The target is a DUF6062 family protein from Thermococcus, possibly a single domain of it.

Target sequence: MDLIGVYLREAMDEGCPVCRILRSYEESQIETILYEHVNDPEVRKKFRKSLGLCTYHAWKTLEKAYSEPPLLGPLGVAIIYEDVLSRYIGFLEDGRVSKEEGCFLCELVREKERSTIEALPIE

Starting minibinder sequence: MSEEKMKKSLLKLFKKVSKFLRKAKKNPDKADKGAEFLGMITEALDKFDDGDNVEEAVELLEELAEILR

The predicted pose of the binder on its target:
Amino acid sequence: MDLIGVYLREAMDEGCPVCRILRSYEESQIETILYEHVNDPEVRKKFRKSLGLCTYHAWKTLEKAYSEPPLLGPLGVAIIYEDVLSRYIGFLEDGRVSKEEGCFLCELVREKERSTIEALPIE
Amino acid sequence: MSEEKMKKSLLKLFKKVSKFLRKAKKNPDKADKGAEFLGMITEALDKFDDGDNVEEAVELLEELAEILR
Repeated sequence: MDLIGVYLREAMDEGCPVCRILRSYEESQIETILYEHVNDPEVRKKFRKSLGLCTYHAWKTLEKAYSEPPLLGPLGVAIIYEDVLSRYIGFLEDGRVSKEEGCFLCELVREKERSTIEALPIE
Repeated sequence: MSEEKMKKSLLKLFKKVSKFLRKAKKNPDKADKGAEFLGMITEALDKFDDGDNVEEAVELLEELAEILR
């Protein structure tokens, strides 16, 4: 096995290639939301409809918020989740809680997984 | 504790956390602390949605509210 073949096998052995692509995409999307799309009306609407992120993505978002300059990451979280909690409070006052959509990041990652698998040279 | 009493407790706690996050939106120094507990807020909401874990959800929100004091 030549040297290039050894490097390729080591990269695959360190983790599933699709999994590594999705993990990188997931982190990039979290960063983009926190720093570029906090005030995007469509993004805010999705967070309100889902009443926030799932537990896994909530912890990933927190982790990412503190790995970047702290003023922007934590501020983005506060802006989004103040809105989410305000809507949750409204639902509780009305007597029903209703999520219209699932976790926004789960949807993005699931869609990226589909497109990534379709692009693989696997026949 | 009755479901109605738990709902009232959750409302009070959510309003306290929401008030803190509203301040954090206007004061970046406070945003740092508030963001630290996104995971705890999310876990409390998930436990509430389970229905069998509402008391655990209240406990998590009480802990969060105390830390955010």

All structures were predicted, and the effect of each swap was inferred from those predictions, not measured.

## Candidate 1

The binder received tyrosine in place of Phe14, arginine in place of Lys19, proline in place of Ala35 and tyrosine in place of Gly39. The starting design had no reliable placement on the target, so the old residues had no assignable partners. The result was a predicted loss. The variant also lacked a placement, leaving no contacts to explain it.

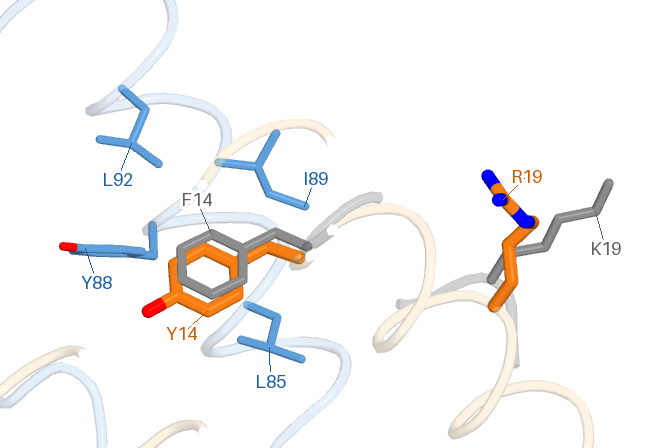
Tyr14 and Arg19 near target Leu85, Tyr88, Ile89 and Leu92, with old side chains gray, new ones orange and target residues blue. Here and below, any dashes link polar atoms that lie close in one sampled model; the text follows the consensus of the predictions, so the two can differ.

## Candidate 2

Methionine went in place of the binder's Leu38, whose partners were likewise unknown. The prediction hardly moved. This exchange of hydrophobic side chains left the binder's position unresolved.

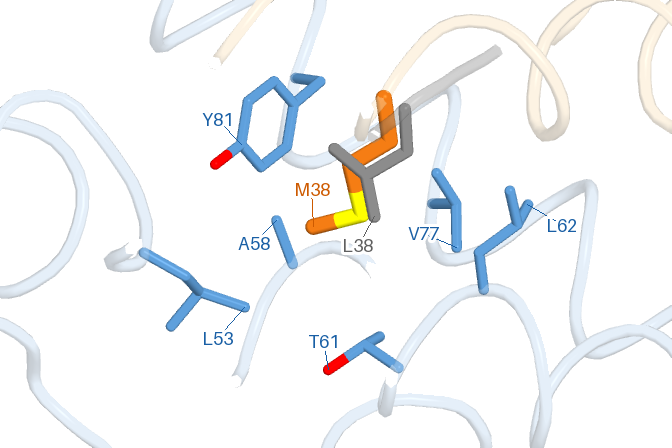
Methionine in place of Leu38, with target Ala58, Thr61, Leu62, Val77 and Tyr81.

## Candidate 3

The starting binder next took glutamate in place of Phe14, phenylalanine in place of Pro28, tyrosine in place of Asp32 and isoleucine in place of Ala35. A predicted loss followed, again without a dependable pose to interpret.

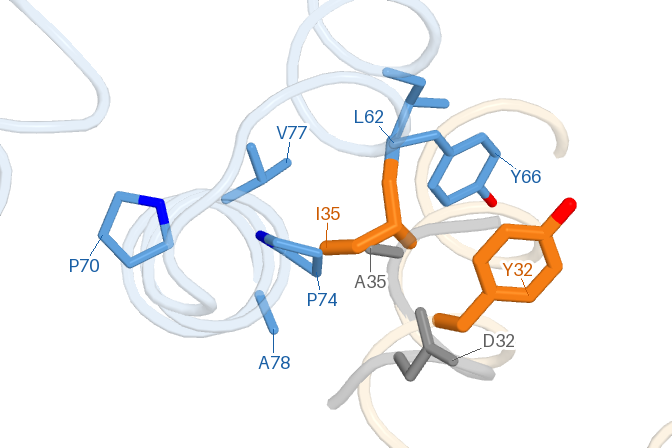
Ile35 and Tyr32 beside target Leu62, Tyr66 and Pro74.

## Candidate 4

These swaps put isoleucine in place of the binder's Leu11, arginine in place of both Lys33 and Leu38, and methionine in place of Phe48. Together they gave a predicted loss. The complex remained undefined, so the cause was unclear.

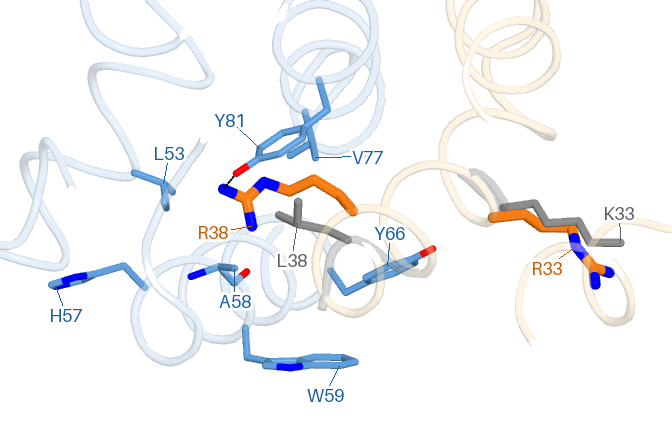
Arg38 and Arg33 with target Ala58, Trp59, Tyr66 and Tyr81.

## Candidate 5

Isoleucine in place of the binder's Leu11 was paired with valine in place of Ala24, both in the first helix. This brought a predicted gain, and the variant became the current lead. A credible pose emerged, with Ile11 against target Leu92 and Glu93 and Val24 against target Ala78. These branched side chains may have seated the helix at separate points, though neither was tested alone.

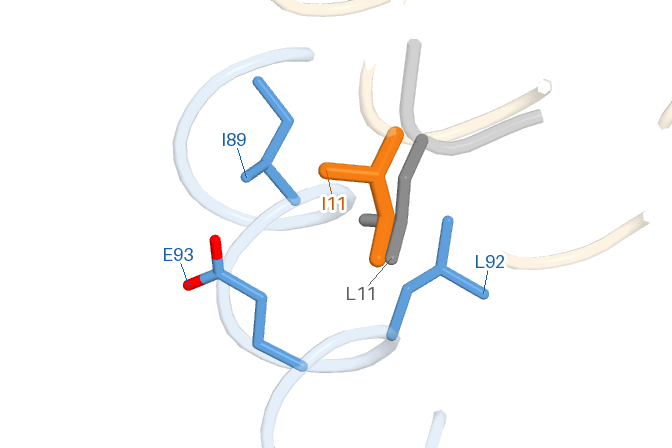
Isoleucine in place of Leu11, by target Ile89, Leu92 and Glu93.

## Candidate 6

The binder took valine in place of Ala31, histidine in place of Leu38, serine in place of Ile41 and glutamate in place of Asp49. On the target, Ala31 had touched Pro74, Leu38 had met Leu62 and Val77, and Ile41 had grazed Leu85. Asp49 had hydrogen-bonded to target Tyr88 and formed a salt bridge with Lys99.

The predicted loss was large, and the pose became unreliable. Polar histidine on a hydrophobic patch was one plausible cause.

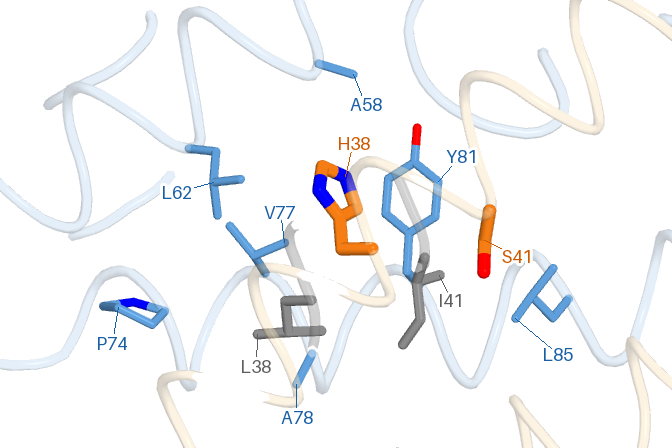
His38 and Ser41 among target Leu62, Val77, Tyr81 and Leu85.

## Candidate 7

Leucine went in place of the binder's Ser18, proline in place of Ala35 and serine in place of Ile41. Ser18 had brushed target Glu82 and Leu85, and Ile41 only Leu85. Ala35 had lain against target Tyr66 and Pro74, with a backbone hydrogen bond to Tyr66.

A predicted gain made this the current lead. Leu18 packed against target Glu82 and Ile89, Pro35 stayed against Tyr66, and Ser41 had no lasting partner. Leucine probably filled space that serine had left open, although contacts also shifted elsewhere.

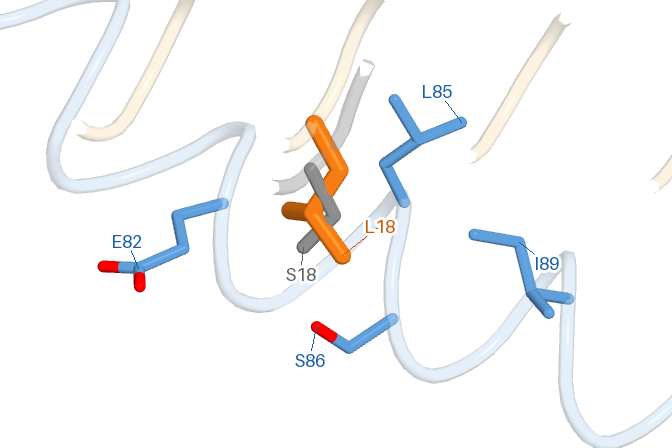
Leucine in place of Ser18, with target Glu82, Leu85, Ser86 and Ile89.

## Candidate 8

The binder received proline in place of Leu18, phenylalanine in place of Arg22, glutamine in place of Glu36 and alanine in place of Asp46. On the target, Leu18 had touched Glu82 and Ile89, Arg22 had salt-bridged Glu82, Glu36 had met Trp59 and Leu62, and Asp46 had hydrogen-bonded to Thr55.

A large predicted loss left no trustworthy pose. Proline in mid-helix may have distorted the backbone, while other swaps removed polar links.

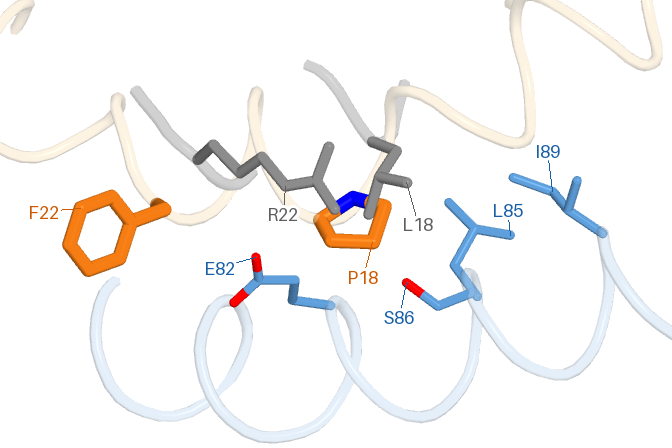
Pro18 and Phe22, overlaid on the earlier pose, near target Glu82, Ser86 and Ile89.

## Candidate 9

Lysine went in place of the binder's Leu45, which had rested on target Tyr88. The swap alone produced a predicted gain and a new current lead. Lys45 touched target Leu51 as well as Tyr88, and binder Phe14 also reached Tyr88. Lysine's long carbon stem apparently packed well enough to offset the like charge of nearby target Lys99.

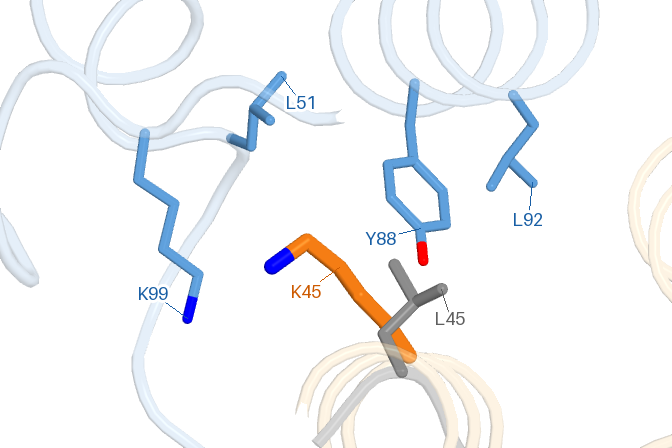
Lysine in place of Leu45, among target Leu51, Tyr88 and Lys99.

## Candidate 10

The swaps were phenylalanine in place of the binder's Val17, tyrosine in place of Lys25 and asparagine in place of Phe37. Val17 had contacted target Leu85, and Phe37 target Val77. Lys25 had lain along target Ala78 and Ile79 and salt-bridged Glu82.

The outcome was a large predicted loss, with no clear docking. Crowding at 17, the missing charge at 25 or the loss of hydrophobic bulk at 37 could each have contributed.

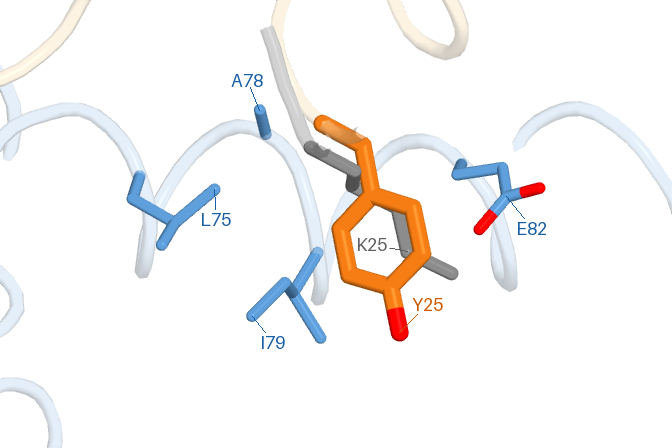
Tyrosine in place of Lys25, near target Ala78, Ile79 and Glu82.

## Candidate 11

Leucine went in place of the binder's Asp49, a hydrogen-bond partner of target Tyr88. This single swap caused a large predicted loss, and the pose was no longer credible. Leucine could not make that bond, and its branched shape perhaps offered no compensating fit.

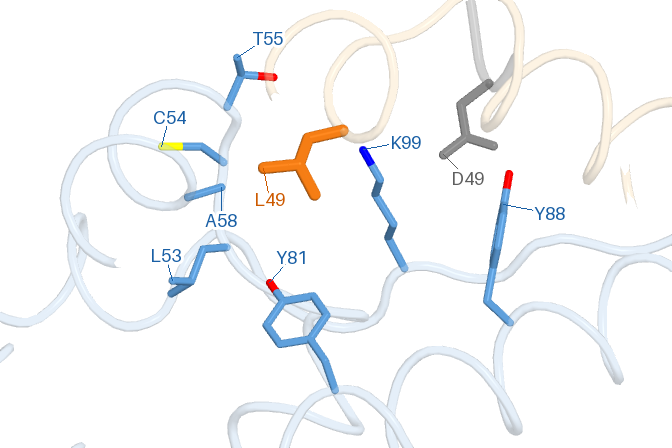
Leucine in place of Asp49, overlaid on the earlier pose, with target Thr55, Tyr88 and Lys99.

## Candidate 12

The binder took tyrosine in place of Leu18, threonine in place of Val24, phenylalanine in place of Glu43 and arginine in place of Lys45. On the target, Leu18 had touched Glu82, Ser86 and Ile89, and Val24 had touched Ala78. Glu43 had met target Thr55 and hydrogen-bonded to Trp59, while Lys45 had lain on Leu51 and Tyr88.

Although a pose survived, the predicted loss was large. Tyr18 retained only target Glu82, and Phe43 only Thr55. Thr24 added target Pro74, and Arg45 bonded to the backbone of target Leu51 and Leu53. Those additions seemingly failed to offset the lost contacts.

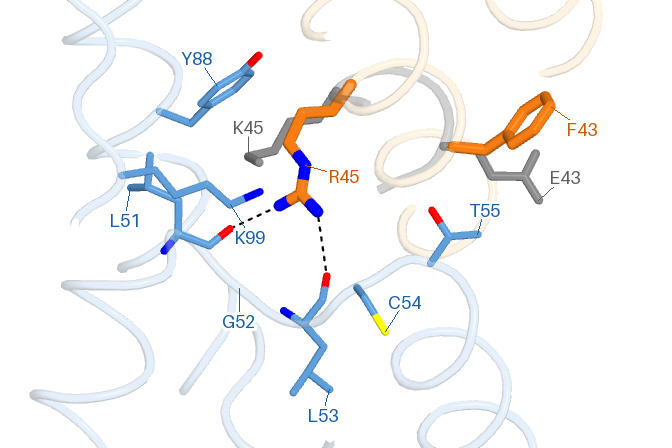
Arg45 and Phe43 by target Leu51, Leu53, Thr55 and Tyr88.

## Candidate 13

Tyrosine in place of the binder's Leu38 accompanied leucine in place of Asp49. Leu38 had nestled among target Ala58, Thr61, Val77 and Tyr81, while Asp49 had bonded to Tyr88. A large predicted loss resulted, without a reliable pose. Leu49 had done that alone, so little could be learned about Tyr38.

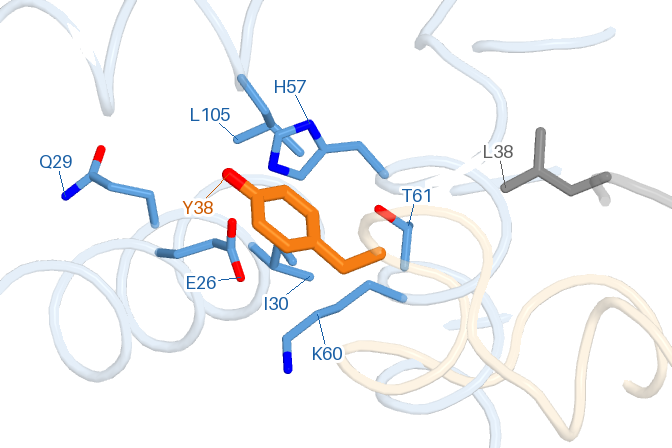
Tyrosine in place of Leu38, overlaid on the earlier pose, with target His57, Lys60 and Thr61.

## Candidate 14

Methionine went in place of the binder's Leu18, which had packed against target Glu82, Ser86 and Ile89. Modest as the swap was, it gave a large predicted loss and an uncertain placement. The site seemed to depend on leucine's shape as well as its hydrophobicity.

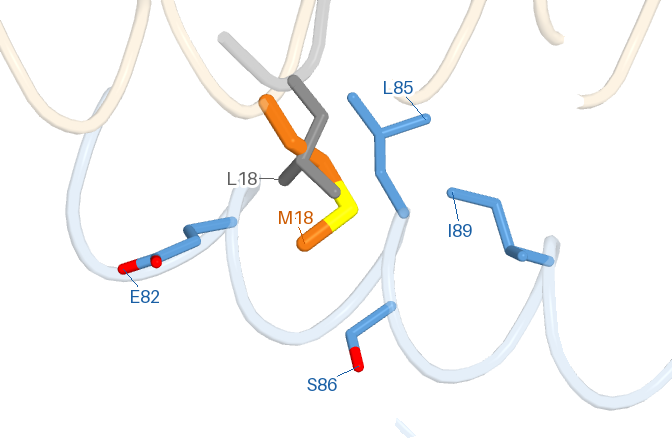
Methionine in place of Leu18, beside target Glu82, Ser86 and Ile89.

## Candidate 15

The binder received tyrosine in place of Phe14, alanine in place of Gly34, methionine in place of Leu38 and tyrosine in place of Gly39. Phe14 had covered target Leu85, Tyr88, Ile89 and Leu92, and Leu38 had sat among target Ala58, Thr61, Val77 and Tyr81. Gly34 had only skimmed target Tyr66, and Gly39 target Ala58, Trp59 and Leu62.

The set earned a predicted gain and became the current lead. Tyr14 kept the old partners, Ala34 reached target Ala78, and Met38 added target Leu62. Tyr39 spread over target Thr55, Ala58, Trp59 and Leu62. Replacing glycines probably filled gaps and steadied the second helix. Tyr14, Met38 and Tyr39 had all appeared earlier without a gain, suggesting that context mattered.

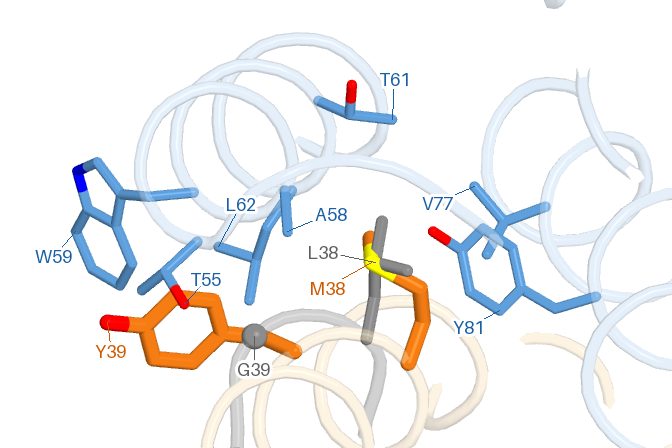
Met38 and Tyr39 with target Thr55, Ala58, Trp59, Leu62 and Val77.

## Candidate 16

Alanine went in place of the binder's Asp32, whose backbone had hydrogen-bonded to target Tyr66. The prediction was essentially unchanged, and the current lead stayed. Ala32 kept the bond, as expected for a contact that needed no particular side chain.

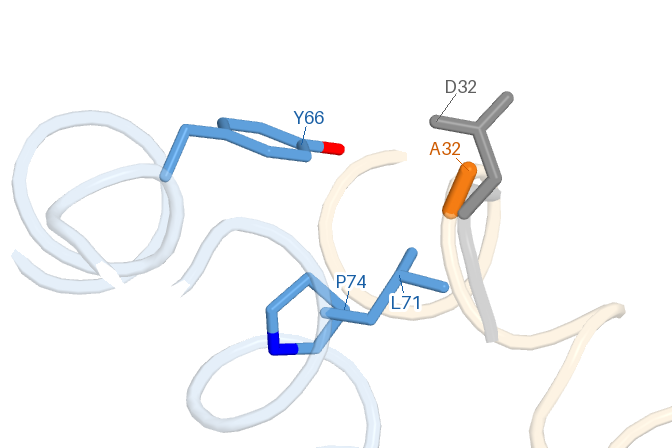
Alanine in place of Asp32, near target Tyr66, Leu71 and Pro74.

## Candidate 17

The binder took leucine in place of Met6, methionine in place of Asp49, and glutamate in place of both Lys12 and Gly51. Only Asp49 had held a steady contact, its hydrogen bond to target Tyr88.

With a predicted gain, this became the current lead. Met49 lay against target Leu51, Tyr88, Val97, Ser98 and Lys99, while the other new residues stayed off the interface. The hydrogen bond was therefore dispensable here. Flexible methionine may have fitted where leucine could not, though its effect was not isolated.

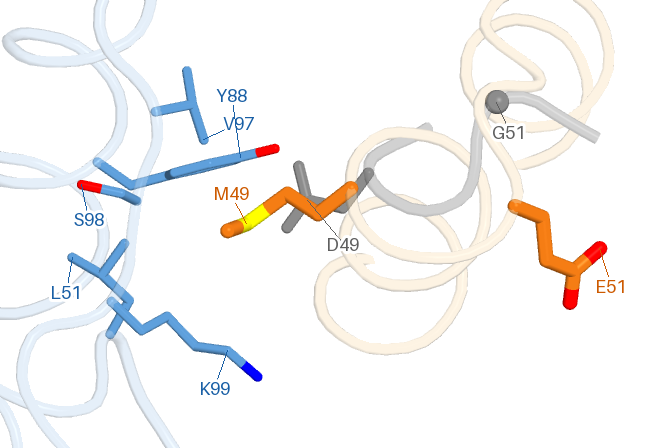
Met49 and Glu51 with target Leu51, Tyr88, Val97, Ser98 and Lys99.

## Candidate 18

Serine went in place of the binder's Thr42, which had rested on target Ala58, and lysine in place of Glu43, by then only grazing target Thr55. The pair yielded a predicted gain and was carried forward.

Ser42 hydrogen-bonded to target Tyr81, and Lys43 packed against Thr55. Binder Lys45 and Asp46 gained bonds to the backbone of target Leu53 and Thr55, respectively. The smaller serine may have let the helix settle into this polar network.

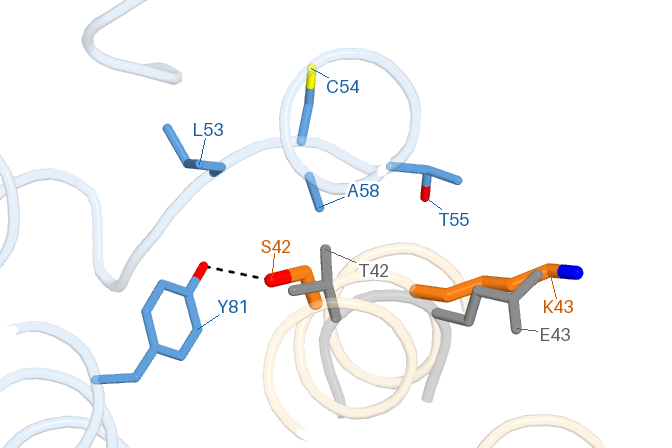
Ser42 and Lys43 near target Leu53, Thr55, Ala58 and Tyr81.

## Candidate 19

The binder received serine in place of Ala34, tyrosine in place of Pro35 and alanine in place of Met38. On the target, Ala34 had touched Ala78, Pro35 had met Leu62, Ala65, Tyr66 and Pro74, and Met38 had reached Ala58, Thr61, Leu62, Val77 and Tyr81.

This came out as a predicted loss. Ser34 bonded to the backbone of target Pro74, and Tyr35 reached target Thr61 and Val77 but left Tyr66. Ala38 kept only target Tyr81, so the hollow that methionine had occupied was probably less well filled.

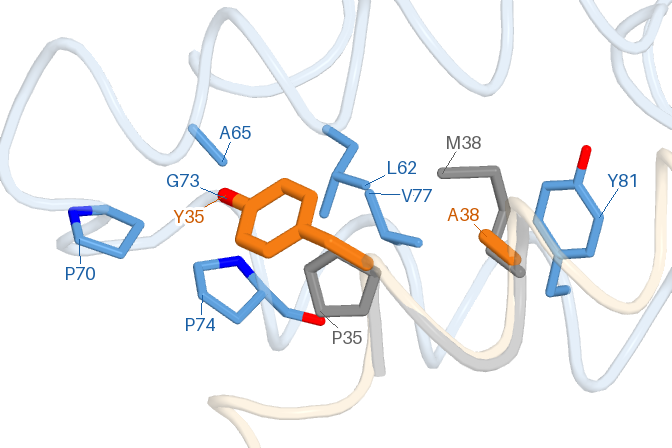
Tyr35 and Ala38 among target Leu62, Ala65, Pro74, Val77 and Tyr81.

## What the predictions favored

Candidate 18 was the best design, with a confidently modelled interface and a large predicted gain over the start.

Final sequence: MSEEKLKKSLIELYKKVLKFLRKVKKNPDKADKAPEFMYMSSKAKDKFMDEDNVEEAVELLEELAEILR

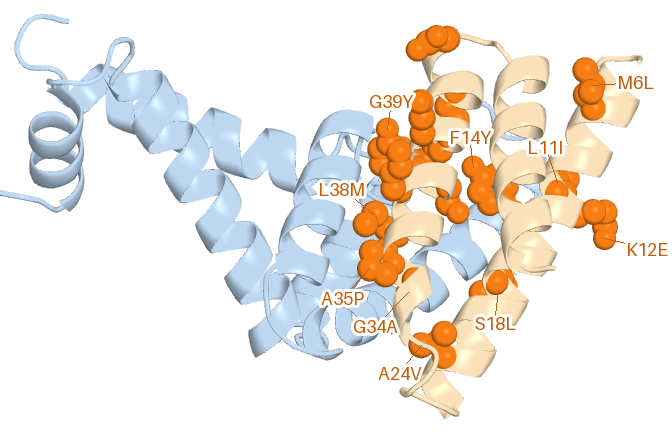
The final complex, with the target pale blue, the binder pale orange and side chains that differ from the start as orange spheres.

On the binder's first helix, the predictions favored Ile11, an aromatic ring at 14 and leucine at 18 along target Leu85 to Glu93, with Val24 against target Ala78. Positive charges at binder positions 15, 22 and 25 paired with target Glu93 and Glu82.

On the second helix, they favored compact Ala34 and Pro35, followed by Met38 and Tyr39 covering the hydrophobic surface around target Ala58, Trp59, Leu62 and Val77. Binder Ser42 and Asp46 supplied hydrogen bonds to target Tyr81 and Thr55. Long, unbranched Lys45 and Met49 suited target Leu51 and Tyr88, and binder Asp50 paired with target Lys99.

The clearest things to avoid were methionine at binder position 18 and leucine at 49, each a large predicted loss by itself. Proline or tyrosine at 18, polar or very small residues at 38, and removal of the charges facing target Glu82 also looked unfavorable, but were tested only alongside other swaps.